# Antibody Fv variants against ribosomal protein uL18

The target is large ribosomal subunit protein uL18 from Liberibacter.

Target sequence: MATKKKVLARRISRIRRHLKSVSRGRLRLSVCRSSKHIYGQIIDDSIGHTLVSASSLNEPLRSSLKTGANIVAATAVGNLLVERAVKVGVKSVYFDRGKHLYCGRIAALADAVRKGGVSF

Starting Fv, numbered sequentially along each chain: VH: QITLKESGPTLVKPTQTLTLTCTVSGFSLKIYKVNWIRQPPGKALEWLGVIGLEGFTVYNAAFMSRLTITKDNSKNQVVLTMNNMDPVDTATYYCARTNLAGHWRSFDYWGQGTLVTVSS VL: DIQMTQSPSSLSASVGDRVTITCKASQDISDDLAWYQQKPGKAPKLLIYDASKRHTGVPDRFSGSGYGTDFTFTISSLQPEDIATYFCQQYSNYPSTFGQGTKLEIK

Co-folded model of the target and the binder:
């Protein structure tokens, strides 16, 4: 009988193949958070390569933020991410929130990216 | 105690270059964008431009040929330079911080403003 | 550029009155609209952002509503200290643009 790990791995693999086929040549905005920090990156899946990233753990935001746990931090990370994205010519992405709900810090980061001139 | 304060000349002759400095306190230019806005006497406010966290700028197309915004994060200063001043450029000039709440790009804190008169 | 048409241009009302000011955008701006209070010789103060959300410390007699192109700002019970010019700002598209303002006076 197949183990629970093997069944889960096959489901995840099917989901990722579907996402790649829908994304065909598109860039992916990936956002995740922990209790204390928030992260964003824009990935070109066709070459397996992160084009730009920003987080509350990395400079220049690490030394300037009191915490990575609030809306202000999430918006600041989004603002930095979109500034870097526009500078390298990113115009549109599709949004991958992973397991996170579209609310709170995730939404704040995504909204900052959209308002900064990257469509999705 | 968030503050912004505009400083520079109050009288400029036609064709001269205006340089205004916005000095900020109580927040970091590494996490907040700063805008320049002006208000001609008896007229609506006009947005001039914004400088981002790593120095990326967006300018109002109506002014972009004459306008430069720069900053120095360590000095807490944002500088507006506007070339080839004309009497129609007479206005009160404000610097303002981009709000990080909500959908952002509203301005949550403003300087007191400085009146710049352009005349012979 | 998105044009913001604000009305009325001036308004006179008594203490305790309900005051309503409108802004109309020349194209859809969703809820990307702010309202500001500006007293003579002073910097503008943010009252409302995202059409309906009060900024920190703003009294609850100030409110905003609207979506798309038509927006309303309301003072539910006018106070003497509310004498000011009020104006809207759209921030949906660059350049950000402003209404011409409504001068509010107390009778």
């Amino acid at each position: 009988m197949a183990t629970k790990k093997k069944v889960l791995a096959r489901r995840i693999s099917r989901i990722r193949r579907h996402l790649k086929s829908v994304s065909r040549g598109r860039l992916r905005l990936s956002v995740c958070r922990s209790s204390k920090h928030i992260y964003g990156q824009i990935i070109d899946d066709s070459i397996g390569h992160t084009l730009v990233s920003a987080s509350s753990l990395n400079e220049p935001l690490r030394s300037s933020l009191k915490t990575g746990a609030n809306i202000v931090a999430a918006t600041a990370v989004g603002n930095l991410l979109v500034e870097r994205a526009v500078k390298v010519g990113v115009k549109s992405v599709y949004f991958d929130r992973g397991k996170h709900l579209y609310c709170g810090r995730i939404a704040a980061l995504a909204d900052a990216v959209r308002k900064g001139g990257v469509s999705f | 105690q968030i503050t912004l304060k505009e400083s520079g000349p109050t009288l400029v002759k036609p064709t001269q270059t205006l340089t205004l400095t916005c000095t900020v306190s109580g927040f970091s230019l590494k996490i907040y964008k700063v805008n320049w806005i002006r208000q001609p006497p008896g007229k609506a406010l006009e947005w001039l431009g914004v400088i981002g966290l790593e120095g990326f700028t967006v300018y109002n197309a109506a002014f972009m040929s004459r306008l430069t915004i720069t900053k120095d994060n360590s000095k807490n200063q944002v500088v507006l330079t506007m070339n080839n001043m004309d009497p129609v450029d007479t206005a009160t000039y404000y610097c303002a911080r981009t709000n990080l709440a909500g959908h952002w790009r509203s301005f949550d804190y403003w300087g007191q403003g400085t009146l710049v008169t352009v005349s012979s | 550029d998105i044009q913001m048409t604000q009305s009325p241009s001036s308004l006179s009302a008594s203490v305790g009155d309900r005051v309503t000011i409108t802004c109309k955008a020349s194209q859809d701006i969703s809820d990307d609209l702010a309202w500001y209070q500006q007293k003579p010789g002073k910097a503008p103060k943010l009252l409302i952002y995202d059409a309906s959300k009060r900024h920190t410390g703003v009294p609850d007699r100030f409110s905003g509503s609207g979506y798309g192109t038509d927006f309303t700002f309301t003072i539910s019970s006018l106070q003497p200290e509310d004498i000011a010019t009020y104006f809207c700002q759209q921030y949906s598209n660059y350049p950000s643009t402003f209404g011409q303002g409504t001068k509010l006076e107390i009778k």

Structures and binding changes are computed rather than measured, with each outcome reflecting how a structure prediction model scores the variant's interface.

## Round 1: VH F56N

The predicted effect of VH F56N, in CDR-H2, is strongly negative. In the parent, here the starting design, VH Phe56 lies against target Glu83 and Val86 and makes a backbone hydrogen bond to Glu83. The variant cannot be placed reliably on the target. Small, polar asparagine probably cannot cover this helical surface as a ring does.

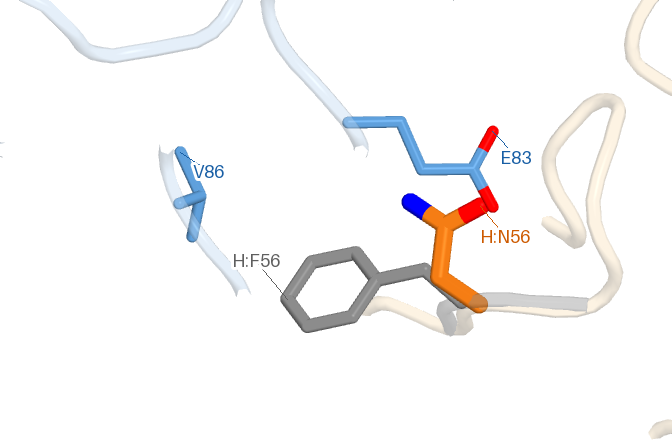
VH F56N is laid onto the parent's pose, with the old side chain gray, the new one orange, and target Glu83 and Val86 blue. Dashes in these pictures mark polar contacts in a single prediction; a bond that most other predictions lack is treated as absent in the text.

## Round 2: VH H103W/W104R

With VH H103W/W104R, in CDR-H3, computed binding goes down sharply. The parent's VH His103 only grazes target Asp111 and Lys115, while VH Trp104 rests against Ala112 and Lys115. The model finds no dependable arrangement for the variant. Replacing a broad ring with a positive charge beside a lysine may be costly, but neither substitution is tested alone.

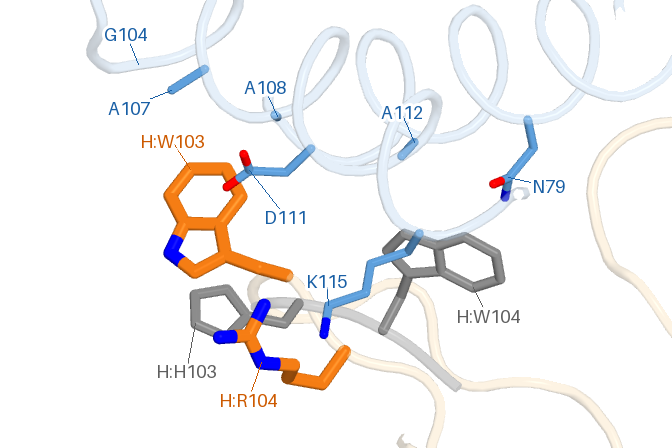
VH H103W/W104R is shown with target residues including Asp111, Ala112 and Lys115.

## Round 3: VH H103P

VH H103P is superior by the score and becomes the parent. Where histidine only brushes target Asp111 and Lys115, proline sits against Asp111. Its compact ring restricts the backbone, which may hold CDR-H3 in a shape suited to this helix.

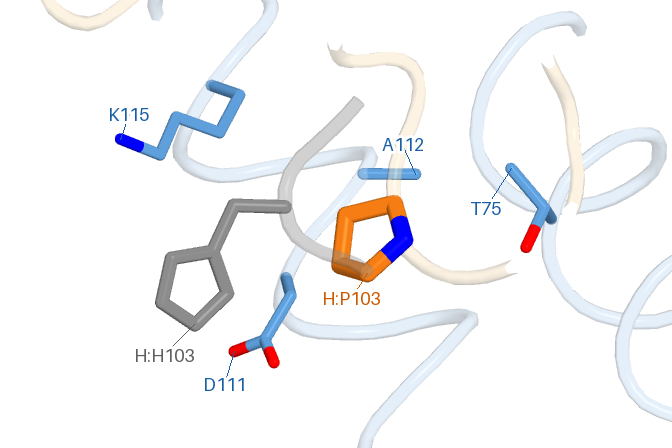
VH H103P is shown with target Thr75, Asp111, Ala112 and Lys115.

## Round 4: VH I31N/Y32F/W104P

By the model, VH I31N/Y32F/W104P is much less likely to bind. In the parent's CDR-H1, Ile31 meets target Leu61, Leu65 and Ala76, and Tyr32 skims target Val72. VH Trp104 covers target Ala112, Lys115 and Gly116. The variant's placement is uncertain. Removing hydrophobic surface from two separate patches could explain the decline, although the individual contributions are unknown.

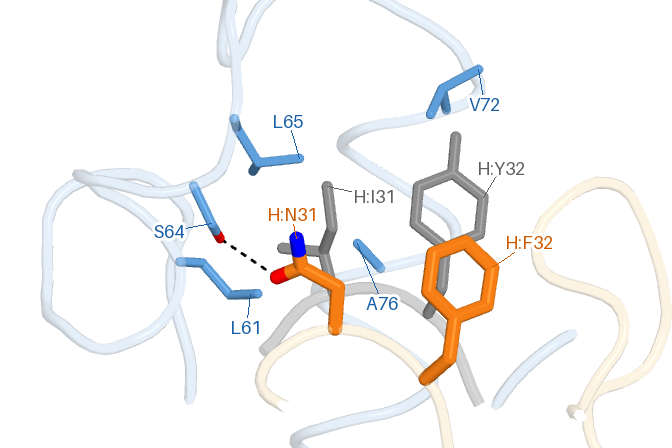
VH I31N/Y32F is shown with target Leu61, Ser64, Leu65, Val72 and Ala76.

## Round 5: VH F56H/L100I/R105K

VH F56H/L100I/R105K leaves computed binding essentially unchanged, and the parent stays. VH His56 preserves phenylalanine's contacts with target Glu83 and Val86, including the backbone hydrogen bond. In CDR-H3, Ile100 meets target Val72 and Thr75 as leucine does. VH Lys105 lacks arginine's marginal contact with target Lys115, and VH Ile31 loses target Leu61. Keeping a ring at 56 and an aliphatic group at 100 appears to preserve the fit.

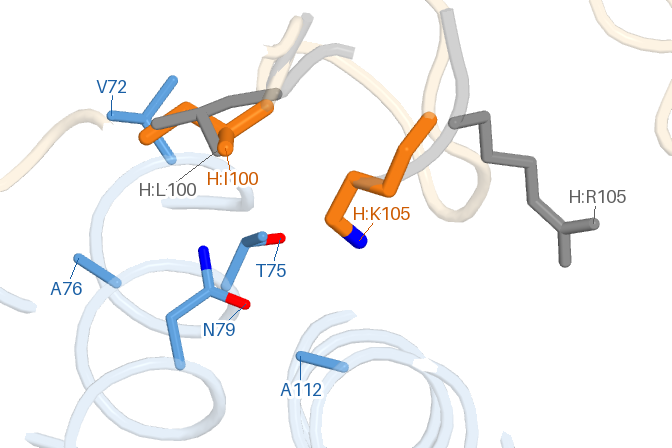
VH L100I/R105K is shown near target Val72, Thr75 and Asn79, with the parent laid onto the variant's pose.

## Round 6: VH K30I/G52R/G102W

VH K30I/G52R/G102W, spanning all three VH CDRs, is inferior by the score. VH Ile30 contacts target Pro60, where lysine meets Ser64. VH Arg52 presses against target Glu83, which glycine scarcely reaches, and VH Trp102 trades glycine's backbone hydrogen bond to target Thr75 for contact with Lys115.

The neighbors shift too. VH Leu53 gains packing with target Glu83, but VH Glu54 now lies close to that like charge. VH Phe56 loses its Glu83 hydrogen bond and Val86 contact, and VH Ile31 loses target Leu61. The added bulk seems to disturb more than it contributes.

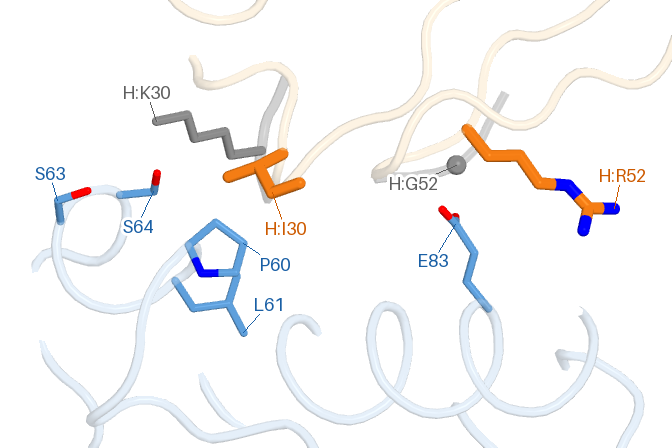
VH K30I/G52R is shown with target residues including Pro60, Ser64 and Glu83.

## Round 7: VH L53H

Computed binding falls steeply with VH L53H. The parent's Leu53, in CDR-H2, nestles against target Asn79 and Leu80 while its backbone hydrogen-bonds to Glu83. No reliable complex emerges for the variant. A flat, polar imidazole is probably a poor replacement for an aliphatic group beside the target's leucine.

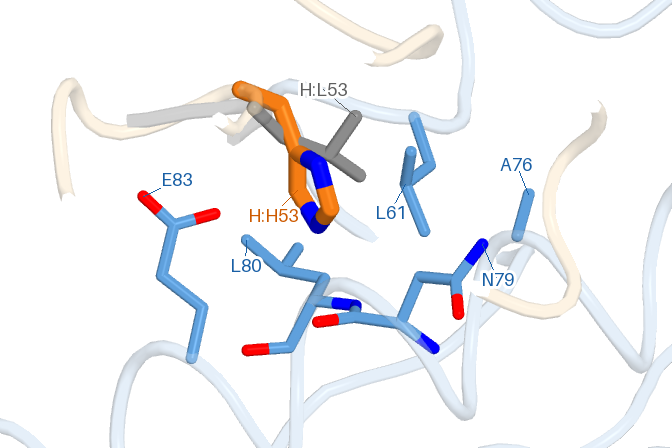
VH L53H is laid onto the parent's pose near target Asn79, Leu80 and Glu83.

## Round 8: VH G52R/L53N/F56V

VH G52R/L53N/F56V has a large negative predicted effect. In the parent, VH Gly52 lightly touches target Glu83, while VH Leu53 and Phe56 bond to it through their backbones and between them cover Asn79, Leu80 and Val86. The variant's contacts cannot be assigned with confidence. Crowding at 52, polarity at 53 and loss of the ring at 56 could each contribute.

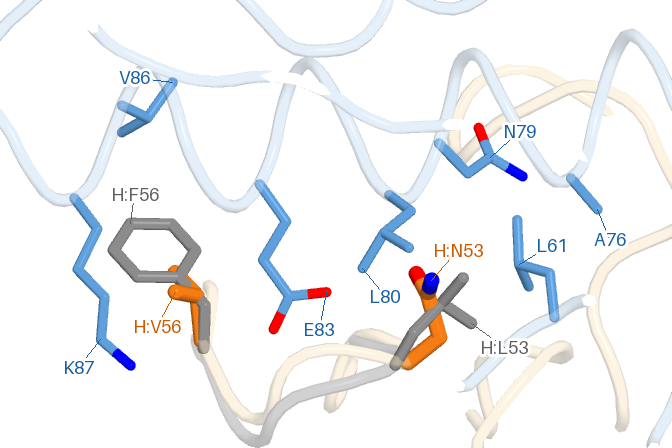
VH L53N/F56V is laid onto the parent's pose near target Asn79, Leu80, Glu83 and Val86.

## Round 9: VH L53P

By the score, VH L53P is far inferior to the parent. Leucine offers both a side chain for target Asn79 and Leu80 and a backbone hydrogen bond to Glu83. Proline has less reach and no amide hydrogen to donate, so it may compromise both, though the model gives no trustworthy structure to confirm this.

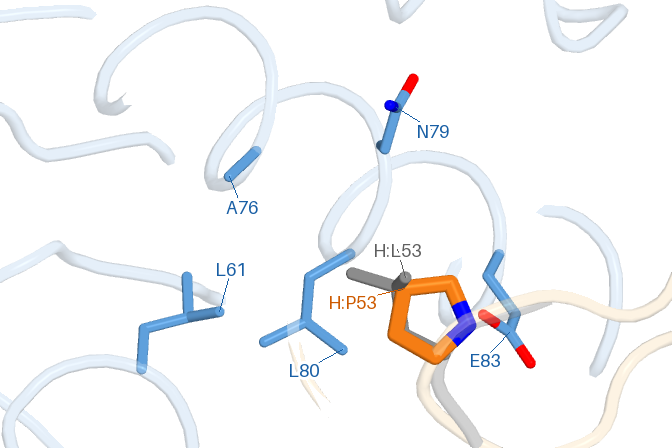
VH L53P is laid onto the parent's pose beside target Asn79, Leu80 and Glu83.

## Round 10: VH I31R/L53V/E54Q

VH I31R/L53V/E54Q makes the Fv much less likely to bind, by the model. The parent's VH Glu54 forms a salt bridge with target Arg84, touches Leu80 and bonds through its backbone to Glu83. Glutamine removes that charge, valine shortens the reach toward target Leu80, and arginine puts a charge where VH Ile31 faces target Leu61 and Leu65. Any of these might matter, and the variant has no well-defined pose.

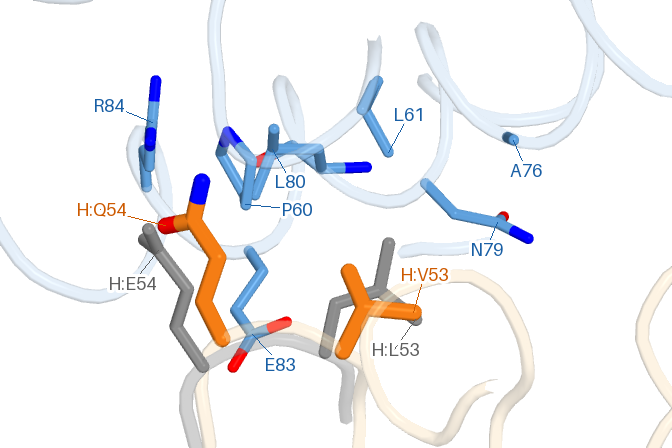
VH L53V/E54Q is laid onto the parent's pose near target Leu80, Glu83 and Arg84.

## Round 11: VH G52K/L100H

For VH G52K/L100H, the predicted effect is strongly negative. In the parent, VH Gly52 just reaches target Glu83, and VH Leu100 lies against Val72 and Thr75. The model cannot position the variant with confidence. Lysine may crowd CDR-H2, or histidine may suit the valine surface less well than leucine and isoleucine do.

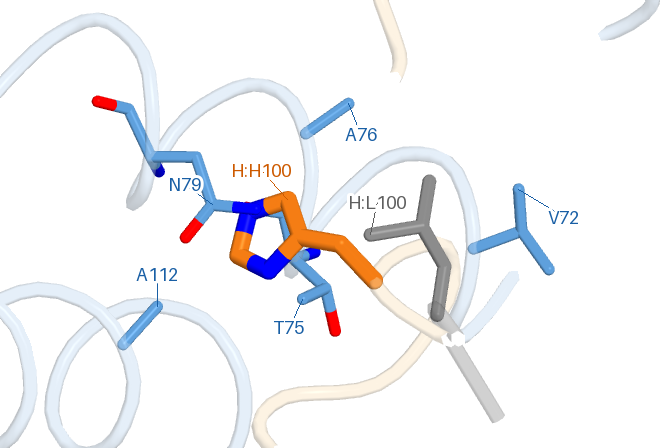
VH L100H is laid onto the parent's pose near target Val72 and Thr75.

## Round 12: VH K30A/K33Y/G102S

With VH K30A/K33Y/G102S, computed binding goes up sharply, and this variant becomes the parent. In CDR-H1, Lys33 only grazes target Asn79, whereas Tyr33 lies against Asn79 and Glu83, hydrogen-bonding to the former's backbone and to the latter. VH Ala30 replaces lysine's packing against target Ser64 with light contacts to Pro60, Leu61 and Ser64. VH Ser102 merely brushes target Thr75, without glycine's backbone hydrogen bond.

VH Leu53 and Trp104 gain packing with target Glu83 and Asp111, respectively. Meanwhile VH Ile31 loses target Leu61, and VH Phe56 loses its Glu83 hydrogen bond and Val86 contact. A ring against Asn79 is a plausible benefit, but the credit belongs to the substitutions as a set.

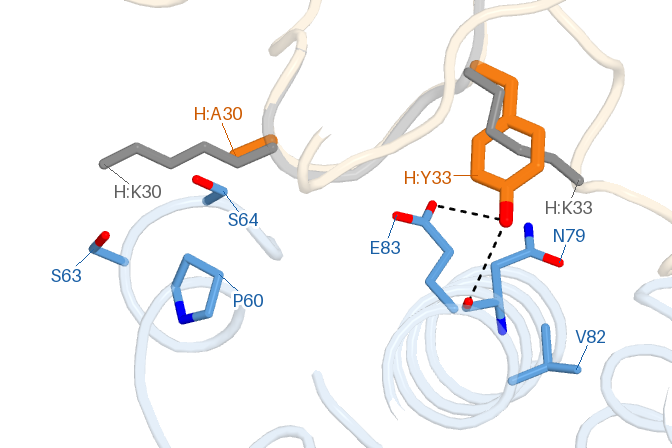
VH K30A/K33Y is shown with target residues including Pro60, Ser64, Asn79 and Glu83.

## Round 13: VH Y33H and VL D32L

Together, VH Y33H and VL D32L have a positive predicted effect, and both are carried forward. VH His33 stays against target Asn79 but gives up tyrosine's hydrogen bonds and Glu83 contact. The backbones of VH Gly55 and Phe56 now bond to Glu83, Phe56 regains target Val86, and VH Leu53 loses its packing with Glu83. In CDR-L1, VL Leu32 forfeits aspartate's salt bridge to target Lys115 and finds no stable partner.

The smaller ring may leave Glu83 free to engage CDR-H2, although the contribution of each substitution is unresolved.

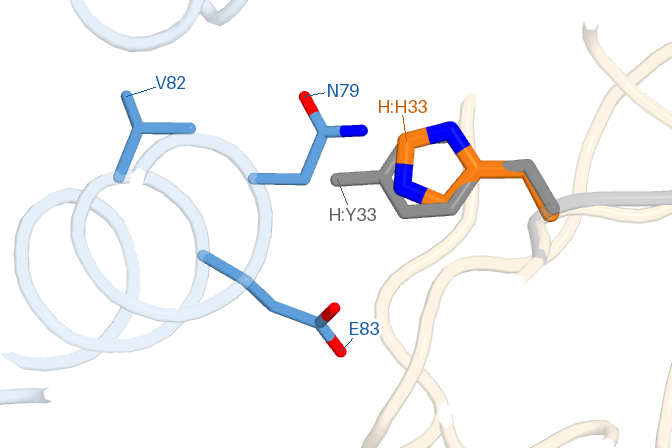
VH Y33H is shown with target Asn79, Val82 and Glu83.

## Round 14: VH F56Y/P103E

VH F56Y/P103E is far inferior by the score, so the parent stays. Its VH Phe56 engages target Glu83 and Val86, and VH Pro103 sits against Asp111 and Ala112. The variant yields no credible placement. Glutamate could loosen the loop and repel target Asp111, while tyrosine's added hydroxyl may fit poorly.

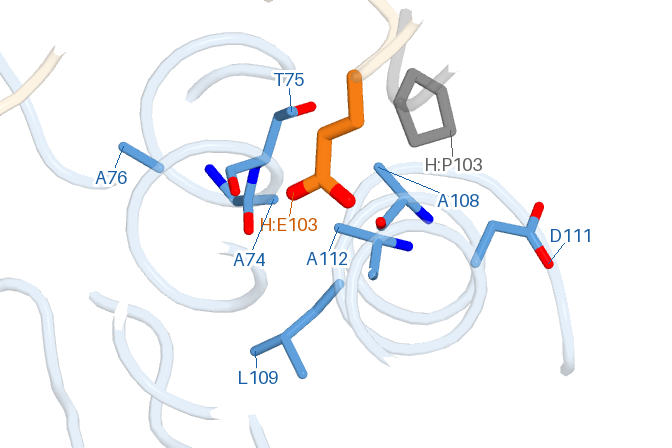
VH P103E is laid onto the parent's pose near target Thr75, Asp111 and Ala112.

## VH K30A/K33H/G102S/H103P with VL D32L

The best design is that of round 13, which builds on rounds 3 and 12. By the model, it is far more likely to bind than the start.

Final Fv: VH: QITLKESGPTLVKPTQTLTLTCTVSGFSLAIYHVNWIRQPPGKALEWLGVIGLEGFTVYNAAFMSRLTITKDNSKNQVVLTMNNMDPVDTATYYCARTNLASPWRSFDYWGQGTLVTVSS VL: DIQMTQSPSSLSASVGDRVTITCKASQDISDLLAWYQQKPGKAPKLLIYDASKRHTGVPDRFSGSGYGTDFTFTISSLQPEDIATYFCQQYSNYPSTFGQGTKLEIK

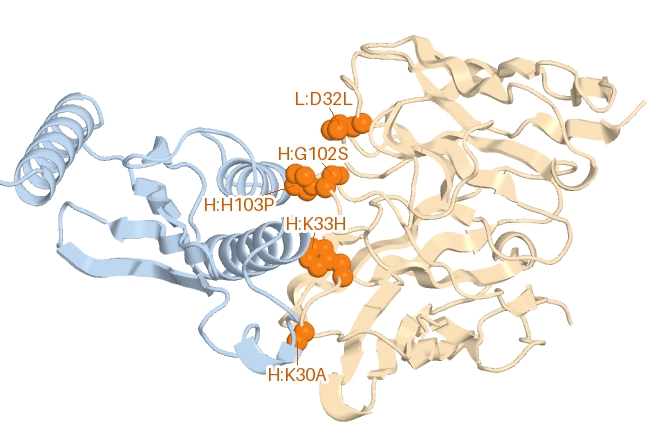
The final complex shows the target in pale blue, the binder in pale orange, and side chains that differ from the start as orange spheres.

The predictions favor a CDR-H2 whose backbone, from VH 53 to 56, hydrogen-bonds to target Glu83. Around it, they favor VH Leu53 against target Asn79 and Leu80, and a ring at VH 56, phenylalanine or apparently histidine, over Val86. VH Glu54 supplies a negative charge for target Arg84, though its role is never isolated.

On either side, the favored design has aliphatic groups at VH 31 and 100, facing target Leu65 and Val72 respectively, and a small ring at VH 33 beside Asn79. VH Pro103, supported by a single substitution, joins Trp104 against target Asp111, Ala112 and Lys115. The backbones of VL Tyr91 and Ser92 also bond to that lysine, and its salt bridge to VL 32 appears dispensable.

The clearest things to avoid are histidine or proline at VH 53 and asparagine at VH 56. Combined substitutions also caution against long, positive side chains at VH 52, polar ones at VH 31 or 100, an acid at VH 103, and loss of VH Trp104.